The target is the metal-sulfur cluster assembly factor.

Target sequence: MSTLSLPSEAEVREALKTVYDPEIGINIVDLGLIYDVEVQEAGLVDINMTLTTPGCPLSHVIGEQVREALEGMPGITDVKLNLVWTPSWNPTMMSEDAKMELGMDQY

Starting antibody Fv, with VH and VL each numbered sequentially: VH: QVQLQQSAAELARPGASVKMSCKASGYSSTVKYIHWIKQRPGQGLEWIGYIILEYGITEYNQKFRDKTTLTADKSSSTAYMQLSSLTSEDSAVYYCARRDVVLHLLLYWGQGTLVTVSA VL: QAVVTQESALTTSPGETVTLTCRSSTGAITDGHLPNWVQEKPDHLFTGLIGGHGFRAPGVPARFSGSLIGDKAALTITGAQTEDEAIYFCALRLGQHTVFGGGTKLTVL

Computed backbone of the complex, before any changes:
């Protein structure tokens, strides 16, 4: 049984750019929703992330898509997704590209 | 840019139903939360509920749960509100408003639909 | 059930700073309540001014700012102008619902 090499945290973040917020239509990395990524030696990816609005009726879709995006990566054995609320998300956490797309680049 | 156009004023009898519309236009990349708000003369604003236009997901103020039905037509970008079993208490101006999901703000408002209930 | 309370009326003069407040019967207003402010001008002209977290909507003059002060949400107009005469509503997210305050009629004389 061969051991696959682990992806870097940067490679995990790049994969997460395929996951879109269903309210906003921008990927969760450019929205600033990914607070921490840790790739552990056994292939567990531990992610701290938030939502733009706590209790969003569409939020469960994001969790499913995060798992789908990462479970296909070589070397990953499991994904642990932690929803955190500190710090609270706000529009300044978006990338400049996301701000421009939403017409919010003044923040 | 974003505009909400509401249907014309309604004159109705007690016990009837009316259905009004709110057409959203203009570019936006975000989902359309269309909120409905009641304003009686000399009264403040009462939140009725919302519908997510693209998904048909609704949330209602309990006070209005048995009075109102929120629906949407995605292809025409139009939200609808039906008021049933009308009484004089339902005479008001009804607004639709679109919530900006990034700013968390009822940013764009329609012009209002006046409903008058009289015998 | 929750009641959101605002001053019924305030009067100010051009160039003065005025602060409108918003209080919840459920307790202190926090960032999670996403307090937001809308303006009603004559002939039922509503527009959003200040969103949750205190950010101004695009095109809203810089003299408008939103904040939390003690247990309340606040809208401050620094250097009020005659065109700021309007009714101002706060709205709070309480649970999954929105609750409006009673509105403050601001007069600028």
């Amino acid at each position: 049984m061969s051991t696959l090499s682990l992806p870097s945290e940067a490679e995990v973040r790049e994969a997460l750019k395929t996951v879109y917020d269903p309210e906003i239509g921008i990927n969760i990395v450019d929205l600033g929703l990914i607070y921490d990524v840790e790739v552990q030696e056994a292939g567990l990816v531990d992610i701290n992330m938030t939502l733009t609005t706590p209790g969003c009726p569409l939020s469960h879709v994001i969790g499913e898509q995060v798992r789908e995006a990462l479970e296909g990566m070589p070397g990953i054995t499991d994904v642990k997704l932690n929803l955190v609320w500190t710090p609270s998300w706000n529009p300044t956490m978006m990338s400049e590209d996301a701000k421009m797309e939403l017409g919010m680049d003044q923040y | 840019q974003v505009q909400l156009q509401q249907s014309a004023a309604e004159l109705a009898r007690p016990g009837a139903s009316v259905k009004m519309s709110c057409k959203a236009s203009g570019y936006s990349s975000t989902v359309k939360y269309i909120h409905w708000i009641k304003q009686r003369p000399g009264q403040g604003l009462e939140w009725i509920g919302y519908i997510i236009l693209e998904y048909g997901i609704t949330e209602y103020n309990q006070k209005f749960r048995d009075k109102t039905t929120l629906t949407a037509d995605k292809s025409s970008s139009t939200a609808y509100m039906q008021l049933s079993s009308l009484t004089s208490e339902d005479s008001a101006v009804y607004y639709c408003a679109r919530r900006d999901v990034v700013l968390h703000l009822l940013l764009y408002w329609g012009q209002g639909t006046l409903v008058t209930v009289s015998a | 059930q929750a009641v959101v309370t605002q001053e019924s009326a305030l009067t100010t003069s051009p160039g003065e700073t005025v602060t409108l407040t918003c209080r919840s019967s459920t307790g202190a207003i926090t960032d999670g309540h996403l307090p937001n402010w809308v303006q009603e001008k004559p002939d039922h002209l509503f527009t959003g001014l200040i969103g949750g977290h205190g950010f101004r909507a695009p095109g809203v003059p810089a003299r408008f700012s939103g904040s939390l002060i003690g247990d309340k949400a606040a809208l401050t107009i620094t250097g009020a102008q005659t065109e700021d005469e309007a009714i101002y509503f706060c709205a709070l997210r309480l649970g999954q619902h929105t609750v409006f305050g009673g509105g403050t009629k601001l007069t600028v004389l």

Nothing here is measured in a lab: all structures and outcomes come from computational prediction.

## Mutant 1: VH 101

VH Val101, in CDR-H3, rests against target Glu23 and Ile24. True or false: with Val101Leu, the binder is predicted to bind less well than the reference, for now the starting design?

False; it is predicted to bind about as well, and the reference stays. Leucine touches the same residues, so there seems to be room for a larger hydrophobic side chain.

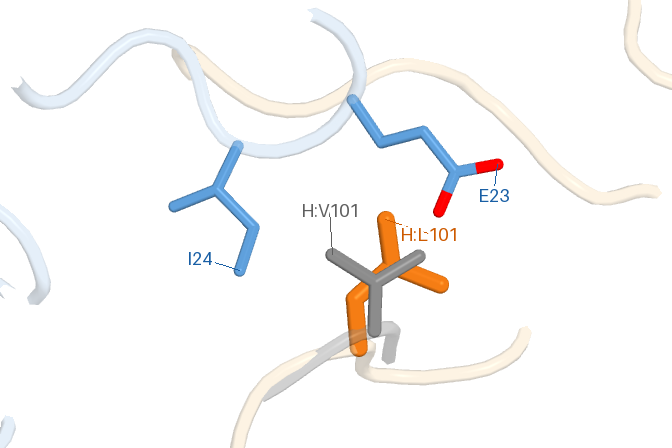
VH Val101Leu beside target Glu23 and Ile24, with the old side chain gray, the new one orange and target residues blue. Each close-up shows one of several predicted models, with close polar atoms joined by dashes; some don't hold up in repeat predictions, and the text doesn't count them.

## Mutant 2: VH 30, 33 and 55

VH Thr30 touches target Ile24, VH Tyr33 hydrogen-bonds to target Glu23, and VH Tyr55 lies against target Leu58. If you tried Thr30Ser/Tyr33Lys/Tyr55Trp, what outcome would you anticipate?

A steep decline in predicted binding. No reliable complex emerges, so there are no new contacts to inspect, and no single substitution can be blamed.

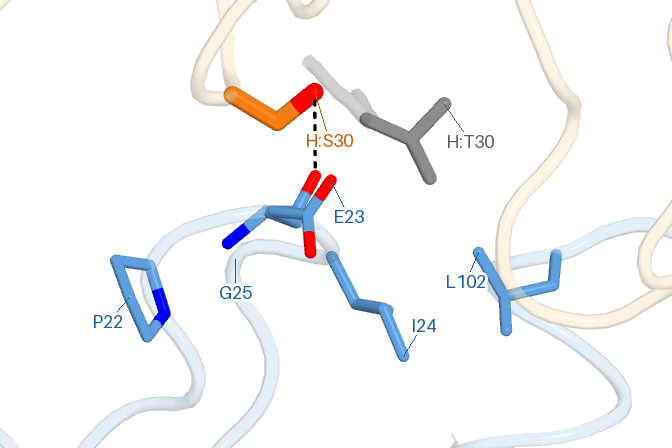
VH Thr30Ser near target Pro22, Glu23, Ile24 and Leu102.

## Mutant 3: VH 104 and 107, VL 93

VH His104 hydrogen-bonds to target Thr53 and the Thr52 backbone, VH Leu107 has no stable target contact, and VL Arg93 hydrogen-bonds to the target Pro54 backbone. Would VH His104Asn/Leu107Glu with VL Arg93Trp hurt the binder's grip?

No, it improves the predicted grip, and this mutant becomes the reference. Asn104 and Trp93 preserve the hydrogen bonds, Trp93 also leans on target Thr53, and Glu107 makes no lasting contact. Elsewhere, VH Tyr55 bonds to the target Pro22 backbone and VL Gln96 meets target Gly55. Added packing may help, but the credit cannot be divided.

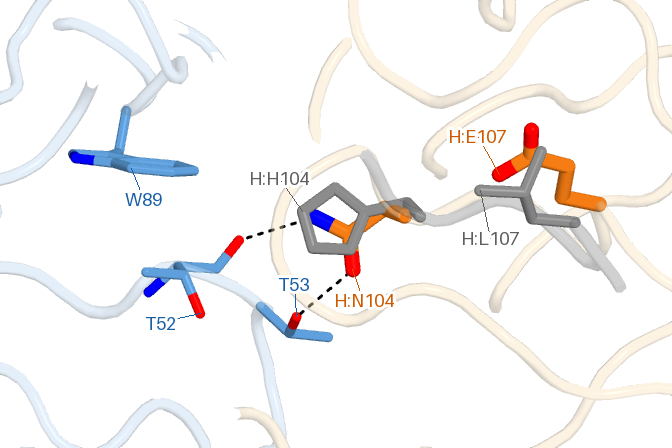
VH His104Asn/Leu107Glu with target Thr52, Thr53 and Trp89.

## Mutant 4: VH 29

VH Ser29, in CDR-H1, only grazes target Ile24 and Leu102. If Ser29Pro were made, would binding suffer?

No, predicted binding holds steady, and the reference is unchanged. Proline settles against target Leu102, a nonpolar pairing that apparently adds little.

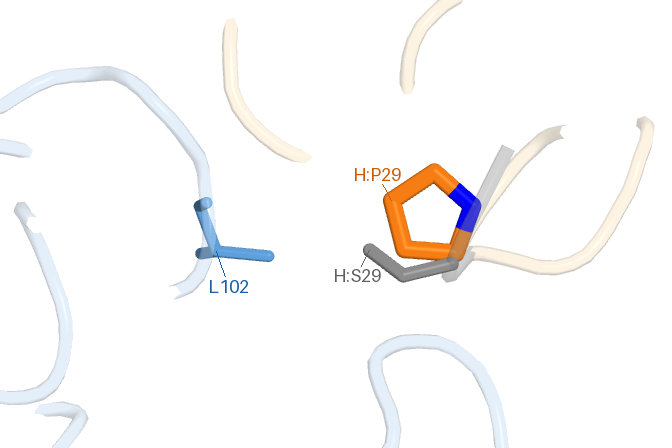
VH Ser29Pro beside target Leu102.

## Mutant 5: VH 104

VH Asn104, in CDR-H3, hydrogen-bonds to target Thr53 and the Thr52 backbone. Does Asn104Pro impair binding?

Yes, predicted binding is impaired. Proline has no stable contact with the target. Histidine and asparagine can both donate hydrogen bonds, and proline's inability to do so is the likely cause.

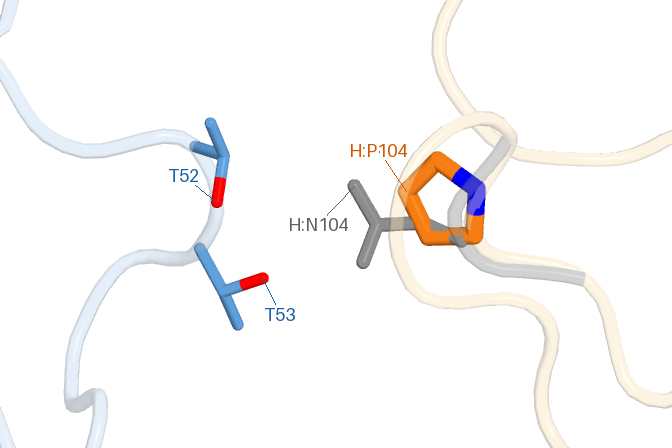
VH Asn104Pro near target Thr52 and Thr53.

## Mutant 6: VH 29

VH Ser29 sits at the fringe of target Ile24 and Leu102. What would you expect from Ser29Asp?

Expect much weaker binding, by the prediction. Aspartate makes no lasting contact, VH Tyr55 loses its bond to target Pro22, and VH Ile57 and Val102 leave target Leu58 and Pro91, respectively. Since serine and proline are tolerated, a negative charge beside hydrophobic residues is probably the trouble.

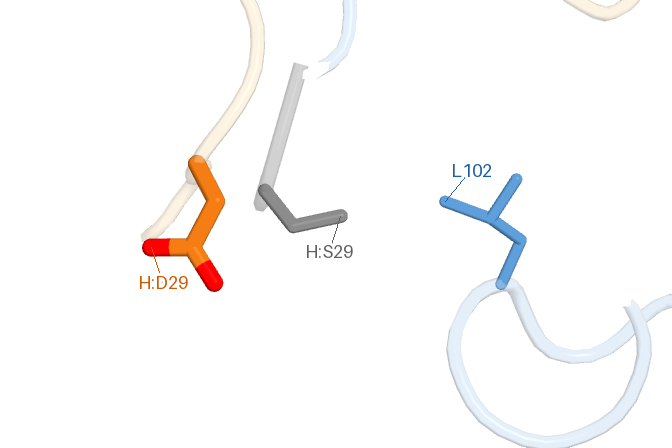
VH Ser29Asp near target Leu102.

## Mutant 7: VL 34

VL Leu34, in CDR-L1, lies against target Pro54. True or false: with Leu34Phe, predicted binding falls below that of the reference?

True, it is predicted to bind less well. Phenylalanine still touches Pro54, but VL Trp93 loses its hold on target Thr53 and Pro54, and VH Tyr55 its bond to target Pro22. The larger ring may crowd a site that leucine already fills.

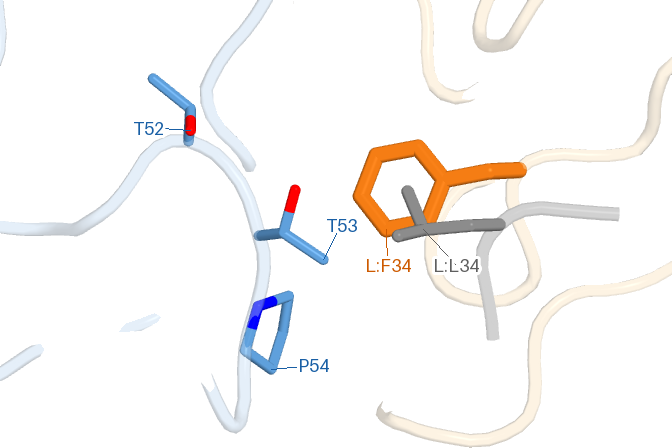
VL Leu34Phe with target Thr52, Thr53 and Pro54.

## Mutant 8: VH 101

In the current reference, VH Val101 only brushes target Glu23, Ile24, Thr52 and Thr53. If you tried Val101Asn, what would you anticipate?

A decline in predicted binding. Asparagine hydrogen-bonds to the target Glu23 backbone, but VH Val31 shifts its backbone bond from Glu23 to Pro22, VH Tyr55 loses its bond to Pro22, and VH Ile57 leaves target Leu58. The polar side chain seems to rearrange a region where valine and leucine both fit.

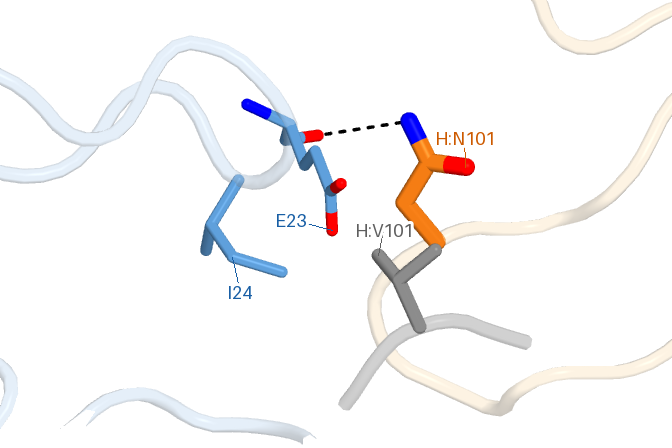
VH Val101Asn beside target Glu23 and Ile24.

## Mutant 9: VH 52, 55 and 99

VH Ile52 skims target Glu23 and Pro57, and VH Arg99 skims target Thr53. VH Tyr55 bonds to the target Pro22 backbone and covers Pro22 and Leu58. Would Ile52Leu/Tyr55Glu/Arg99Lys hurt the binder's grip?

Yes, it greatly weakens the predicted grip. Leu52 reaches target Pro57 and Leu58, and Lys99 stays marginal. Glu55 retains only a faint touch on Leu58, while VH Val31 loses its bond to target Glu23. Trading a ring for a charge at this nonpolar patch is a plausible cause, though this mutant does not isolate it.

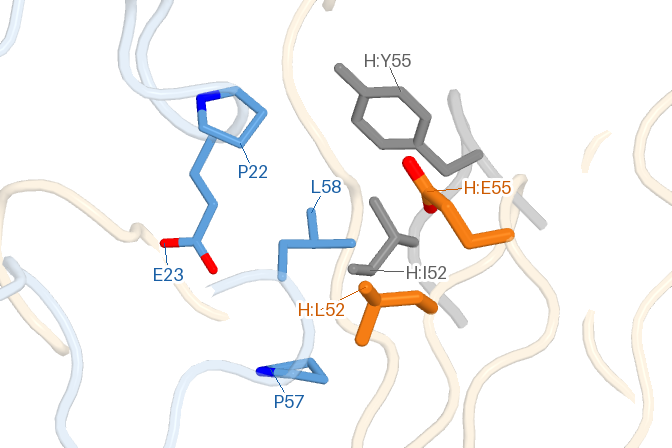
VH Ile52Leu/Tyr55Glu with target Pro22, Glu23, Pro57 and Leu58.

## Mutant 10: VH 57 and 99, VL 55

VH Ile57 contacts target Pro57 and Leu58, VH Arg99 grazes target Thr53, and VL Phe55 spans target Asn90, Pro91, Thr92 and Tyr107. If VH Ile57Val/Arg99Glu and VL Phe55Leu were made, would binding suffer?

No, predicted binding holds about steady, and the reference stays. Val57 keeps Pro57, Leu55 keeps Pro91 and Tyr107, and Glu99 has no stable contact. VH Asn104 also loses its bond to target Thr52. The remaining hydrophobic contacts may suffice, or the substitutions may offset one another.

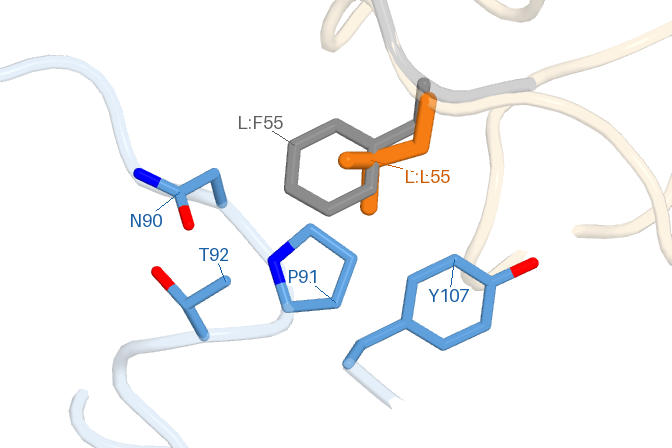
VL Phe55Leu with target Asn90, Pro91, Thr92 and Tyr107.

## Mutant 11: VH 33 and 103, VL 32

VH Tyr33 hydrogen-bonds to target Glu23, VH Leu103 rests on target Met104, and VL Gly32 just reaches target Pro54. Does VH Tyr33Phe/Leu103Gln with VL Gly32Asp impair binding?

Yes, predicted binding is severely impaired, and the modelled placement is too uncertain to read. Removing a hydroxyl and putting polar groups beside nonpolar residues could each contribute.

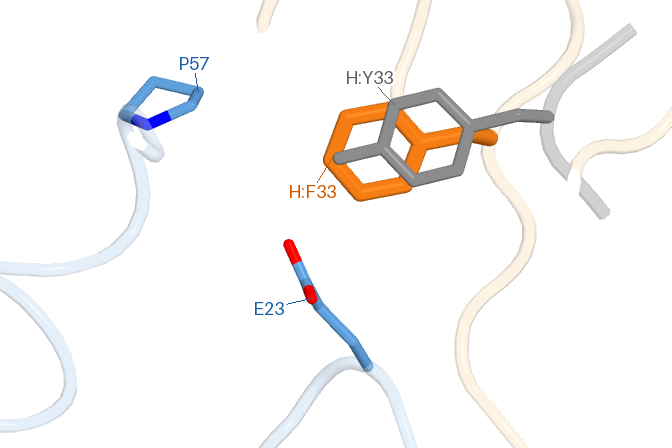
VH Tyr33Phe near target Glu23 and Pro57.

## Mutant 12: VL 96

VL Gln96, in CDR-L3, hydrogen-bonds to the target Gly55 backbone and touches Gly55 and Pro57. What would you expect from Gln96Asp?

Expect stronger binding, by the prediction, and this mutant becomes the reference. The shorter aspartate has no lasting target contact, so the contacts do not explain the gain.

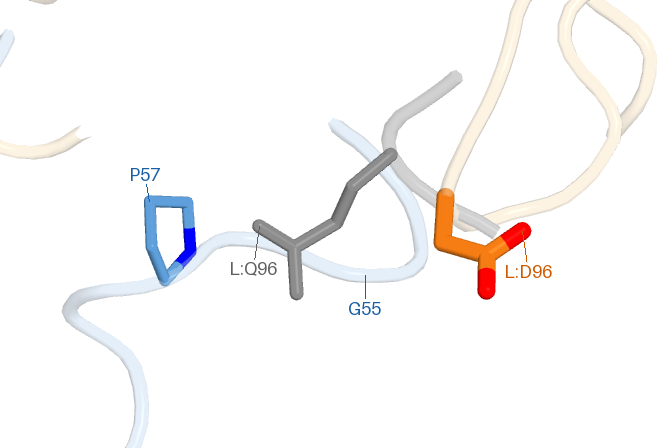
VL Gln96Asp near target Gly55 and Pro57.

## Mutant 13: VL 32

VL Gly32, in CDR-L1, makes only glancing contact with target Pro54 and Ser88. True or false: with Gly32Leu, the binder is predicted to bind less well than the reference?

False; predicted binding improves, and this is the new reference. Leucine nestles against target Pro54 and Trp85, probably burying nonpolar surface that glycine, with no side chain, leaves open.

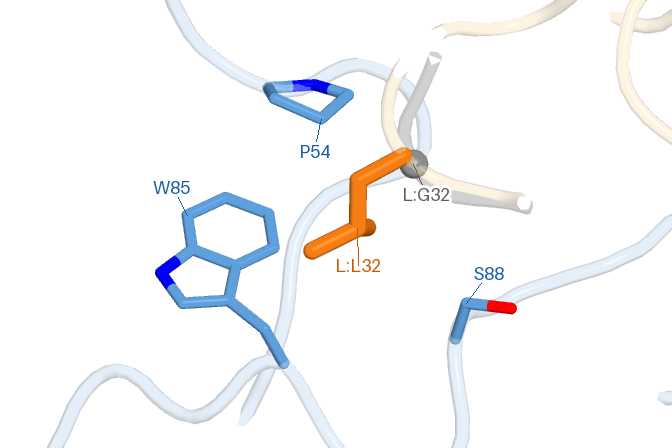
VL Gly32Leu with target Pro54, Trp85 and Ser88.

## Mutant 14: VH 33

VH Tyr33, in CDR-H1, lies along target Glu23 and hydrogen-bonds to it. If you tried Tyr33Phe alone, what would you anticipate?

A decline in predicted binding. The ring still touches Glu23, but the hydrogen bond is gone. Only the hydroxyl differs, so that bond very likely matters.

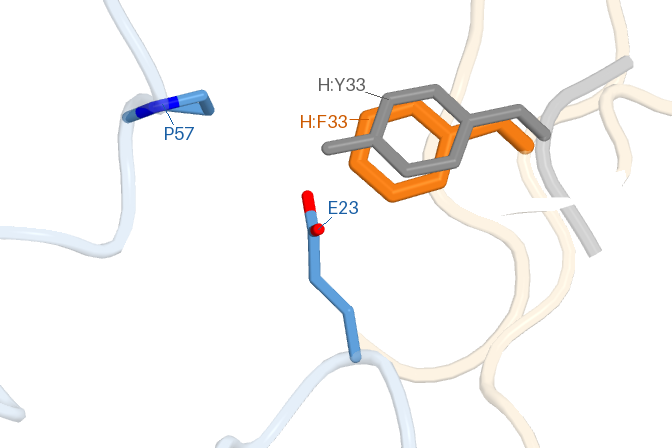
VH Tyr33Phe beside target Glu23 and Pro57.

## Mutant 15: VH 55

VH Tyr55, in CDR-H2, covers target Pro22 and Leu58 and bonds to the Pro22 backbone. Would Tyr55Asp hurt the binder's grip?

Yes, it sharply weakens the predicted grip. Aspartate makes no stable contact, and VH Ile57 loses target Leu58. A short, charged side chain seems unable to cover this patch, in keeping with the mutant containing Tyr55Glu.

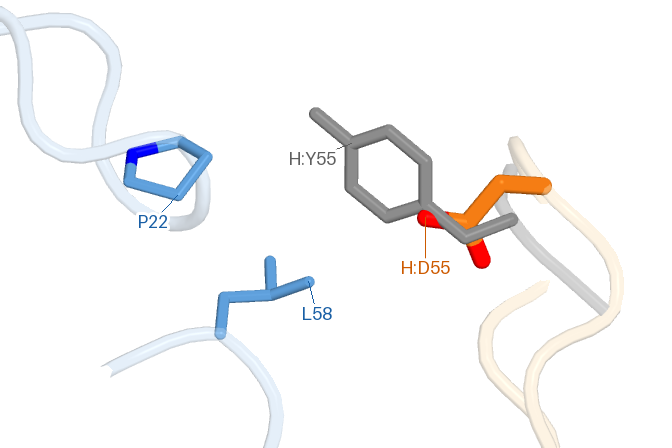
VH Tyr55Asp near target Pro22 and Leu58.

## Mutant 16: VH 103

VH Leu103, in CDR-H3, sits against target Met104 and Tyr107. If Leu103Arg were made, would binding suffer?

Yes, predicted binding suffers. Arginine keeps Met104 but loses Tyr107. Despite some new packing elsewhere, VL Arg56 and Asp31 lose their bonds to target Tyr107 and Ser88, respectively, and VL Leu34 leaves target Pro54. A long, charged side chain probably suits this hydrophobic site poorly.

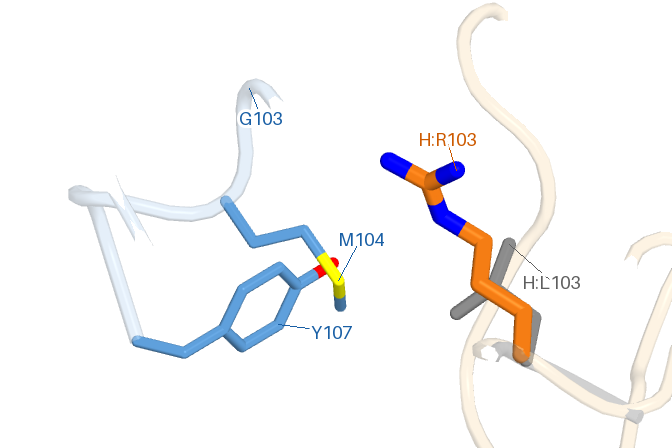
VH Leu103Arg with target Gly103, Met104 and Tyr107.

## Mutant 17: VL 57

VL Ala57, in CDR-L2, lightly brushes target Tyr107. Does Ala57Met impair binding?

Yes, predicted binding is impaired. Methionine gets no firmer hold on Tyr107, and VL Leu34 loses target Pro54. The local contacts offer no clear reason.

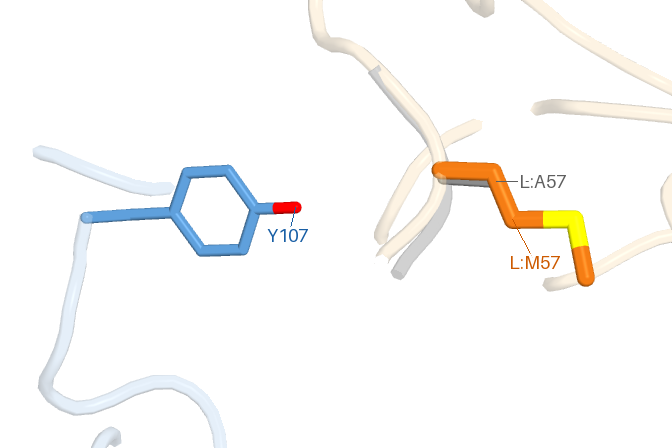
VL Ala57Met near target Tyr107.

## What the target wants

The best design is mutant 13, which carries VH His104Asn/Leu107Glu and VL Gly32Leu/Arg93Trp/Gln96Asp. Its interface is modelled with confidence, and its predicted binding is far better than the starting design's.

Final sequence: VH: QVQLQQSAAELARPGASVKMSCKASGYSSTVKYIHWIKQRPGQGLEWIGYIILEYGITEYNQKFRDKTTLTADKSSSTAYMQLSSLTSEDSAVYYCARRDVVLNLLEYWGQGTLVTVSA VL: QAVVTQESALTTSPGETVTLTCRSSTGAITDLHLPNWVQEKPDHLFTGLIGGHGFRAPGVPARFSGSLIGDKAALTITGAQTEDEAIYFCALWLGDHTVFGGGTKLTVL

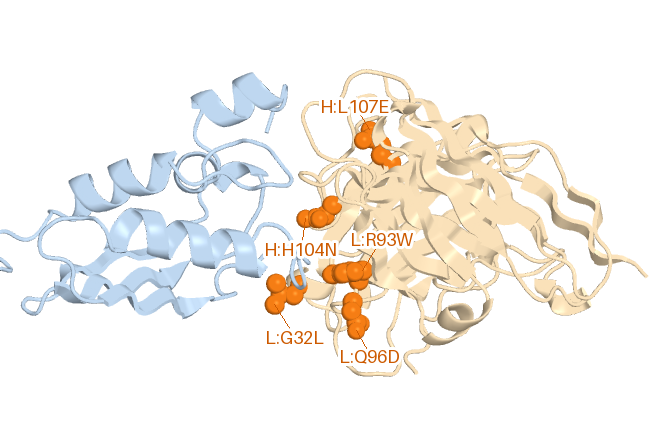
The final complex, with the target pale blue, the binder pale orange and side chains that differ from the start as orange spheres.

The predictions favor tyrosines at VH 33, whose hydroxyl bonds to target Glu23, and VH 55, which covers target Pro22 and Leu58. They favor a hydrogen-bond donor such as asparagine at VH 104, facing target Thr52 and Thr53. Aliphatic side chains suit VH 101, near target Ile24, and VH 103, against target Met104 and Tyr107. Around target Pro54, leucines are preferred at VL 32 and 34, with VL Trp93 adopted as part of a combination. Aspartate is favored over glutamine at VL 96, for unclear reasons.

The predictions disfavor charge beside nonpolar patches at VH 29, 55 and 103, asparagine at VH 101, proline at VH 104, and extra bulk at VL 34 and 57.